The starting design is a 119-residue nanobody (VHH) directed at an Hpt domain-containing protein from unclassified Betaproteobacteria. Residues are numbered sequentially along each chain, not by an antibody scheme.

Target sequence: MKSFATVVASEMTRMPPARPHTYNDFDLAAVRDVIGERPDVLLELVMLANKVGGEQMAEVNASAAARDLARLRFAAHNLRNTLTFLHATKAMAVAERVESLATHHEYVIPSELLMQLNVAFEDVLADLSYFFQFES

Starting nanobody: QVQLVESGGGLVQAGGSLRLSCAASGYISSIMNMGWYRQAPGKERELVAGIIIDDGPTYYADSVKGRFTISRDNAKNTVYLQMNSLKPEDTAVYYCAARVDDDSLTRYWGQGTQVTVSS

Predicted starting complex, target first:
Amino acid sequence: MKSFATVVASEMTRMPPARPHTYNDFDLAAVRDVIGERPDVLLELVMLANKVGGEQMAEVNASAAARDLARLRFAAHNLRNTLTFLHATKAMAVAERVESLATHHEYVIPSELLMQLNVAFEDVLADLSYFFQFES
Amino acid sequence: QVQLVESGGGLVQAGGSLRLSCAASGYISSIMNMGWYRQAPGKERELVAGIIIDDGPTYYADSVKGRFTISRDNAKNTVYLQMNSLKPEDTAVYYCAARVDDDSLTRYWGQGTQVTVSS
């Protein structure tokens, strides 16, 4: 029979390595202006970013895959507005580039730019969640 | 209400190891996350390591990456901080904290345990 220590060590070697947290797109002063000193309001902000932002990011991906530029312009515009409200300036700038390309009738949005937007959006979600969980 | 009791602090030479424990009691089923924070004299309290309950990822301050490990024993409602390769800079009071899923999303704190690392 394997000891408890042996079983735990085996399970830990299969776990993904723990990742140190570094804020990528987070404005403490701006977030504090929105939430005050209320963690319940901060949770609402995190939920807004996840649900509304997540649906908007999905719509950007779907409209880009459909090559529907009018739909993509509208989706990127909506996502940019949400990111502006969150003061996520890096992600907002990437969404603006997607919106601009869709507005100027680009038939194909570069796959790298879409990947960049998806990563930037996920970084915003991670930063807000981390701040809610451990820094607020 | 949740109560947190830290133990395992003490005096250790640089390069040594300590294991801190934080036992949670009370209404523990609503704990969302737990973390270890530390405060050195004249400095602000800072997160050292955190864990999100229920399949949750772990997080670490850059200054402790690779040296400290946070873990949880669900059966005992206890969170541990294994501290290896200790440096004098790690000298601080270490606090356990838990955020609870109540109406106010309250963060509860333990009383703290002193860790002193001599050169």

The nanobody gathers all three CDRs and part of its framework around the target's C-terminal stretch, Y130 to S136. Binder residues N33, Y37, R99 and R107 hydrogen-bond to the backbone there, while L47, I52 and Y59 surround target F134. All structures and binding effects described here are computed, and none was measured experimentally.

## Variant 1: R99M

Binder R99, in CDR3, hydrogen-bonds to the backbone of target F132 and S136 and to the S136 side chain, and also rests against F132. In silico, the affinity of R99M declines relative to the parent, here the starting design. The variant cannot be placed reliably on the target, plausibly because methionine lacks arginine's hydrogen-bond donors.

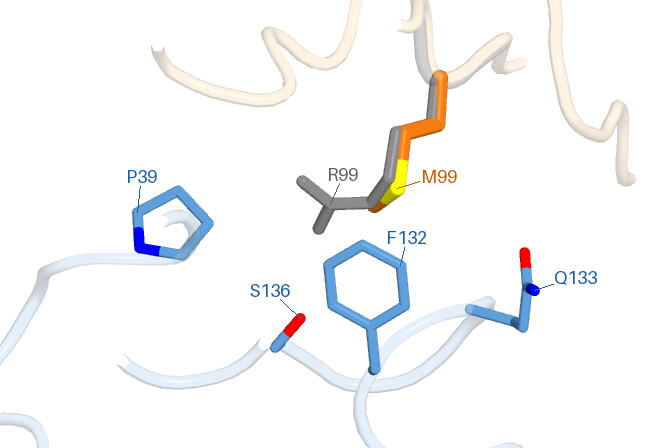
R99M beside target F132, Q133 and S136, with the old side chain in gray, the new one in orange and target residues in blue. Throughout, dashed lines are the polar contacts of just the one model drawn; a bond that most other predictions lack is treated as absent in the text.

## Variant 2: M32L

Binder M32, in CDR1, lies against the ring of target F132. M32L is flagged as a possible affinity loss, and its binding mode is uncertain. Leucine is also hydrophobic, but its branched shape may fit the ring less well than flexible methionine.

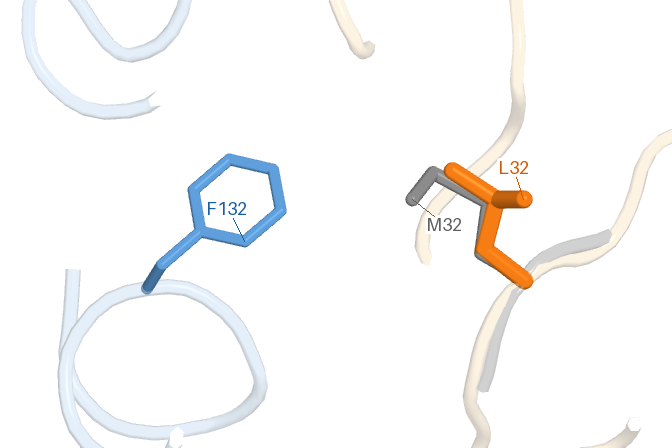
M32L next to target F132.

## Variant 3: M32F/R99K

Both binder residues meet target F132, and R99 also hydrogen-bonds to S136. Set against the parent, M32F/R99K is predicted to be a weaker binder. No dependable complex emerges. Lysine keeps the charge but not arginine's spread of donors, and phenylalanine adds rigid bulk; either could be responsible.

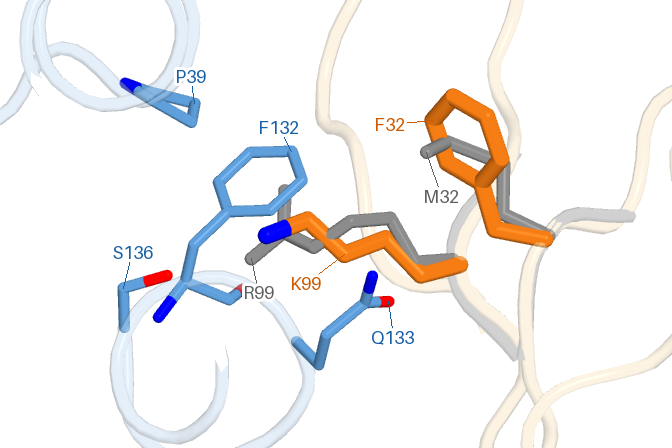
M32F/R99K with target P39, F132, Q133 and S136.

## Variant 4: N33S/I52W

Binder N33 hydrogen-bonds to the backbone and side chain of target Q133 and touches F134, while I52, in CDR2, contacts both. N33S/I52W likely makes the nanobody a looser binder than the parent. Its placement is unresolved. Tryptophan may crowd Q133 and F134, although its effect cannot be separated from that of serine.

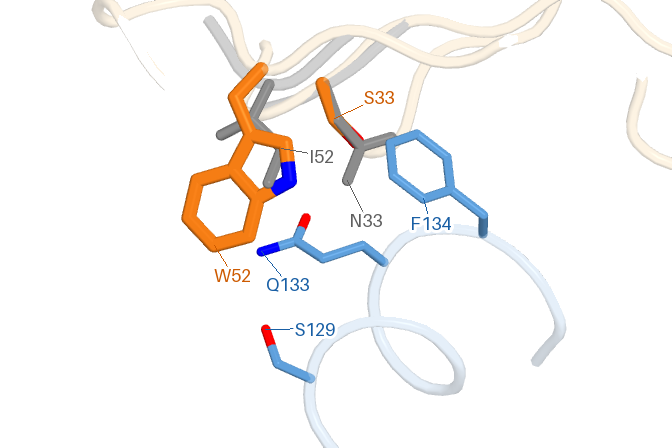
N33S/I52W with target S129, Q133 and F134.

## Variant 5: G50K/Y59T

In CDR2, G50 only grazes target F134, whereas Y59 leans on Y130 and F134. Carrying G50K/Y59T, the binder is expected to attach less firmly, and its orientation is unclear. The pair puts a long, charged side chain beside an aromatic patch and removes a ring that covered it, and either could be costly.

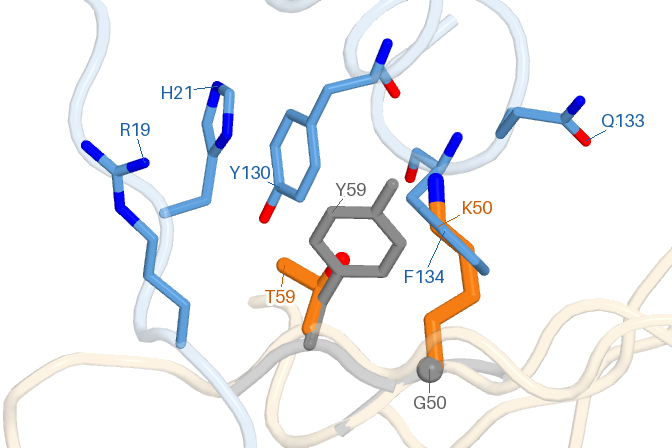
G50K/Y59T with target H21, Y130, Q133 and F134.

## Variant 6: R107F

Binder R107, in CDR3, hydrogen-bonds to the backbone of target Q133 and S136 and lies along F134. The computed binding call for R107F is a loss, with no well-defined complex. Phenylalanine could offer nonpolar contact but no side-chain hydrogen bonds, suggesting that those bonds matter here.

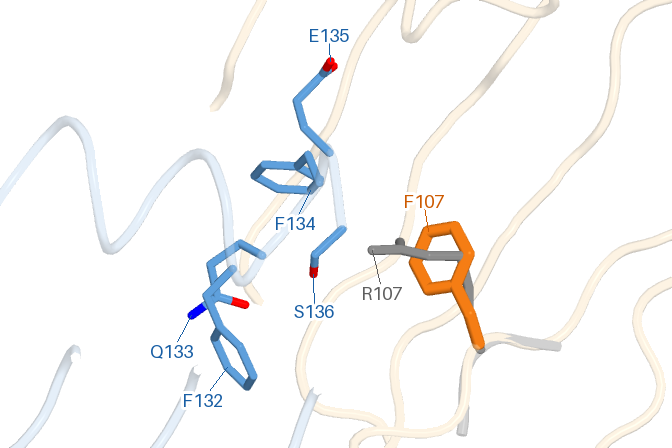
R107F beside target residues F132 to S136.

## Variant 7: I52N/R107Q

Binder I52 and R107 both contact target Q133 and F134, the arginine also reaching S136. In silico, the affinity of I52N/R107Q falls below the parent's. The modelled arrangement is unreliable. Asparagine makes a hydrophobic contact polar, and glutamine is shorter than arginine and uncharged, so both may contribute.

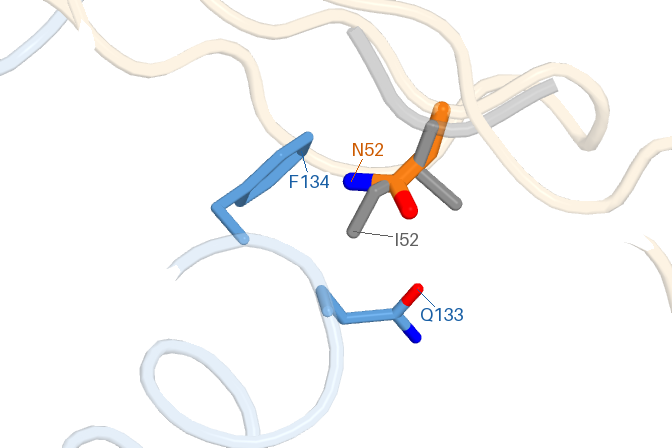
The I52N substitution with target Q133 and F134.

## Variant 8: D103M

Binder D103, in CDR3, makes only marginal contact with target D40. D103M is flagged as a possible loss of affinity, and the variant has no settled position on the target. The contacts do not explain this, since removing an acid near another acid would seem harmless.

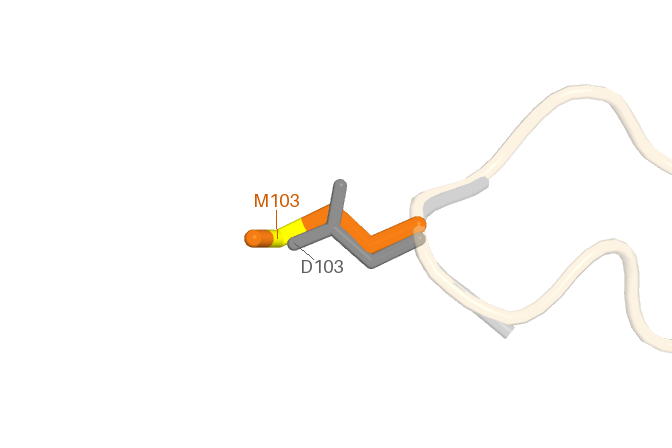
D103M, with no target residue close enough to be drawn.

## Variant 9: G50F/R99V

Binder G50 sits at the edge of target F134, and R99 hydrogen-bonds to F132 and S136. Compared with the parent, G50F/R99V is a weaker binder in the prediction. No trustworthy pose is found. Valine cannot replace the arginine's bonds, and there may be no room for a ring at position 50.

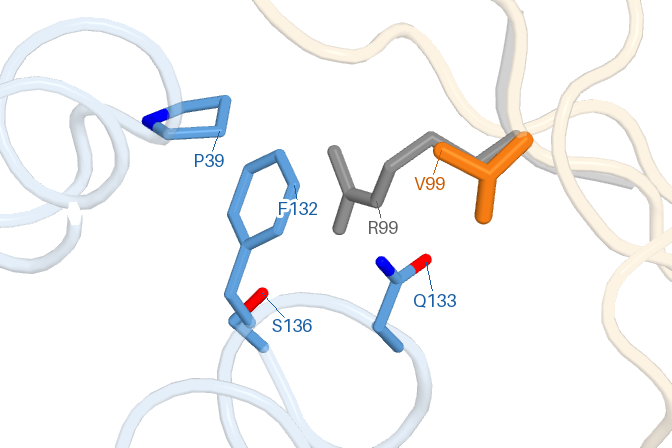
The R99V substitution with target P39, F132, Q133 and S136.

## Variant 10: N33S/L105F

Binder N33 hydrogen-bonds to target Q133, and L105, in CDR3, touches P39, D40, L43 and F132. N33S/L105F likely makes the nanobody a tighter binder, and this variant becomes the parent.

The pose shifts. S33 gives up the backbone bond but still hydrogen-bonds to Q133 and contacts Q133 and F134, while F105 rests on F132. Contact between the two rings may help, and a smaller residue at 33 may ease the fit, but neither substitution is tested alone.

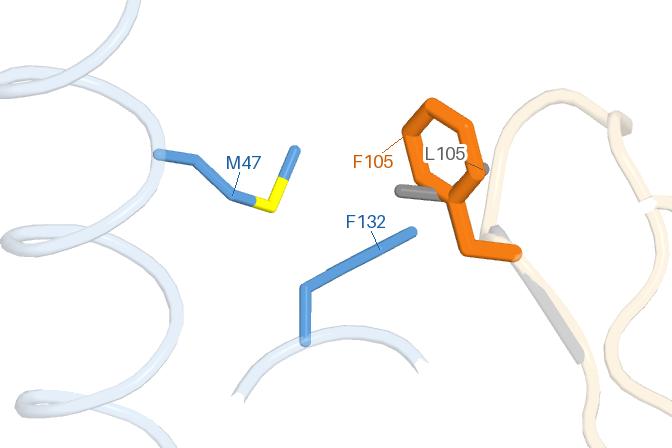
The L105F substitution with target M47 and F132.

## Variant 11: P57R

Binder P57, in CDR2, has no persistent contact with the target. Carrying P57R, the binder is predicted to attach much more firmly, and the substitution is carried forward.

R57 forms a salt bridge with target E122 and lies against A126. Binder Y59 gains contact with A126 and a hydrogen bond to its backbone, and D62 bonds to target T22, although R99 loses its nonpolar contact with F132. The gain probably comes from extending the interface along the helix to a complementary charge.

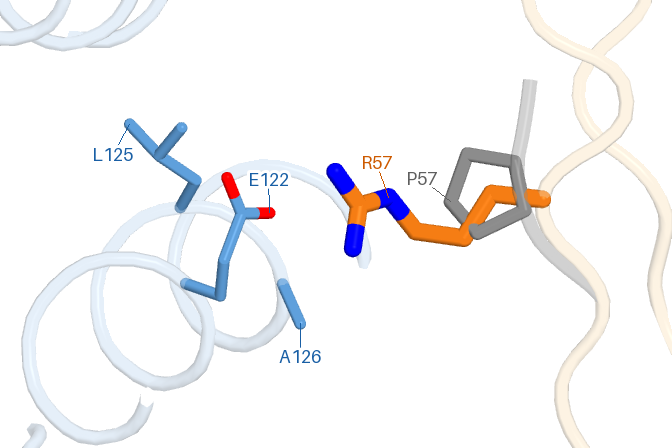
P57R with target E122, L125 and A126.

## Variant 12: R99M

In the current parent, R99 still hydrogen-bonds to target F132 and S136, and it now lies against Q133. The computed call for R99M in this background is a large loss. The complex again becomes uncertain, suggesting that the added CDR2 contacts cannot stand in for the bonds from R99.

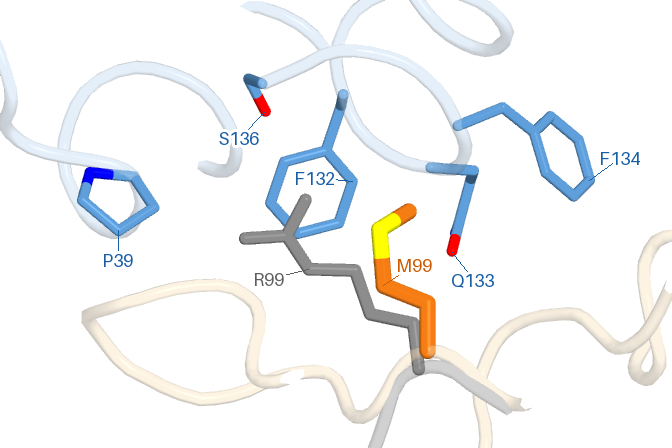
R99M with target P39, F132, Q133, F134 and S136.

## Variant 13: M32S/I52M

Binder M32 contacts target F132, and I52 contacts Q133 and F134. In silico, the affinity of M32S/I52M drops far below the parent's.

In a shifted pose, S32 hydrogen-bonds to Q133 instead of covering F132, and M52 reaches S129 as well as Q133 and F134. Binder Y59 loses its nonpolar contact with target A126, and F105 loses contact with D40. The new interactions apparently do not repay these losses, though either substitution could be the cause.

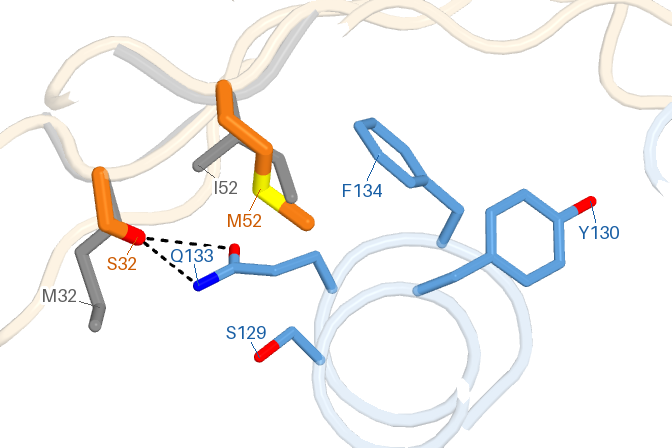
M32S/I52M with target S129, Y130, Q133 and F134.

## Variant 14: Y59S/F105W

In the parent, Y59 touches target H21, A126, Y130 and F134 and bonds to the A126 backbone, while F105 reaches P39, D40, L43 and F132. Y59S/F105W is flagged for a large predicted affinity loss. Its binding mode cannot be established. Serine is probably too small to span the tyrosine's site, and tryptophan may overfill the other.

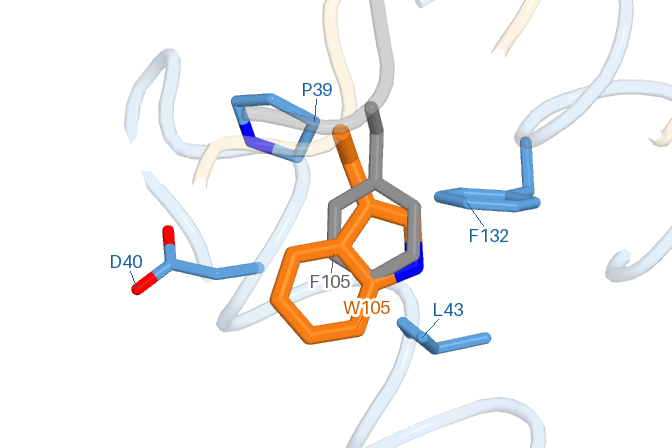
The F105W substitution with target P39, D40, L43 and F132.

## Variant 15: I52V

Binder I52 sits against target Q133 and F134. Set against the parent, I52V is predicted to be a stronger binder, and it is kept.

V52 retains both contacts, the pose shifts, and binder R57 gains contact with target L125. Trimming one carbon while staying hydrophobic may let CDR2 settle better against the helix. This fits the losses with larger or polar residues here, although those all came with a second substitution.

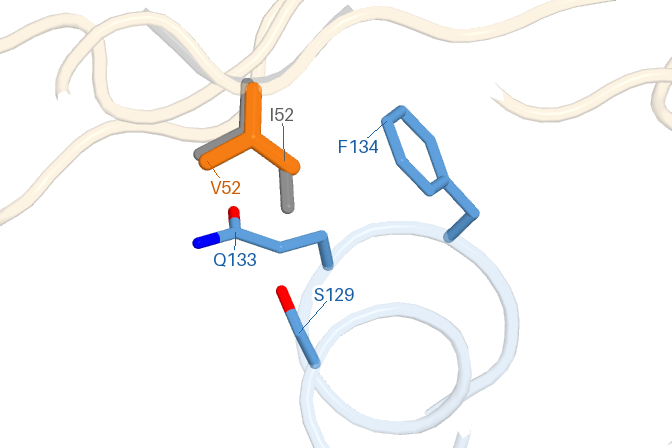
I52V with target S129, Q133 and F134.

## The final design and what the target favors

The best design is N33S/I52V/P57R/L105F. It is predicted to bind far better than the starting design, and its interface is modelled with confidence.

Final nanobody: QVQLVESGGGLVQAGGSLRLSCAASGYISSIMSMGWYRQAPGKERELVAGIVIDDGRTYYADSVKGRFTISRDNAKNTVYLQMNSLKPEDTAVYYCAARVDDDSFTRYWGQGTQVTVSS

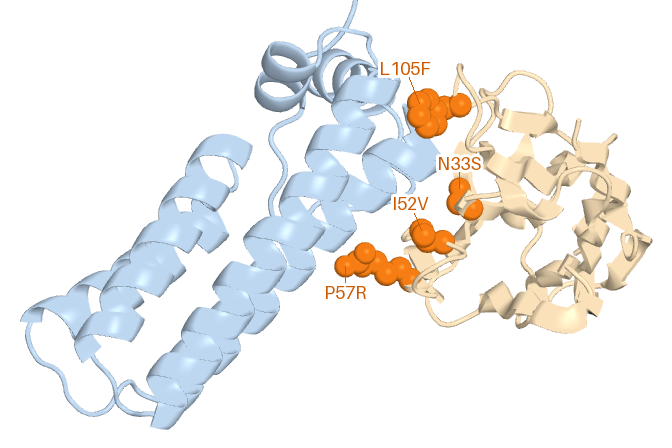
The whole final complex, with the target in pale blue, the binder in pale orange and side chains that differ from the start as orange spheres.

The predictions favor a binder that hydrogen-bonds to the target backbone from F132 to S136 and covers the nearby aromatic rings. Arginines at binder positions 99 and 107 supply such bonds, supported by Y37. Methionine at 32 and phenylalanine at 105 cover target F132 and L43, while L47 and Y59 cover Y130 and F134. Beside Q133, compact residues are favored: hydrophobic valine at 52 and polar serine at 33, the latter supported only in combination with F105. Arginine at 57, paired with target E122, gives the largest predicted gain.

The predictions argue against replacing R99 or R107, and against M32L and D103M. On the weaker evidence of paired substitutions, they also disfavor large residues at 50, larger or polar ones at 52, small ones at 59 and tryptophan at 105.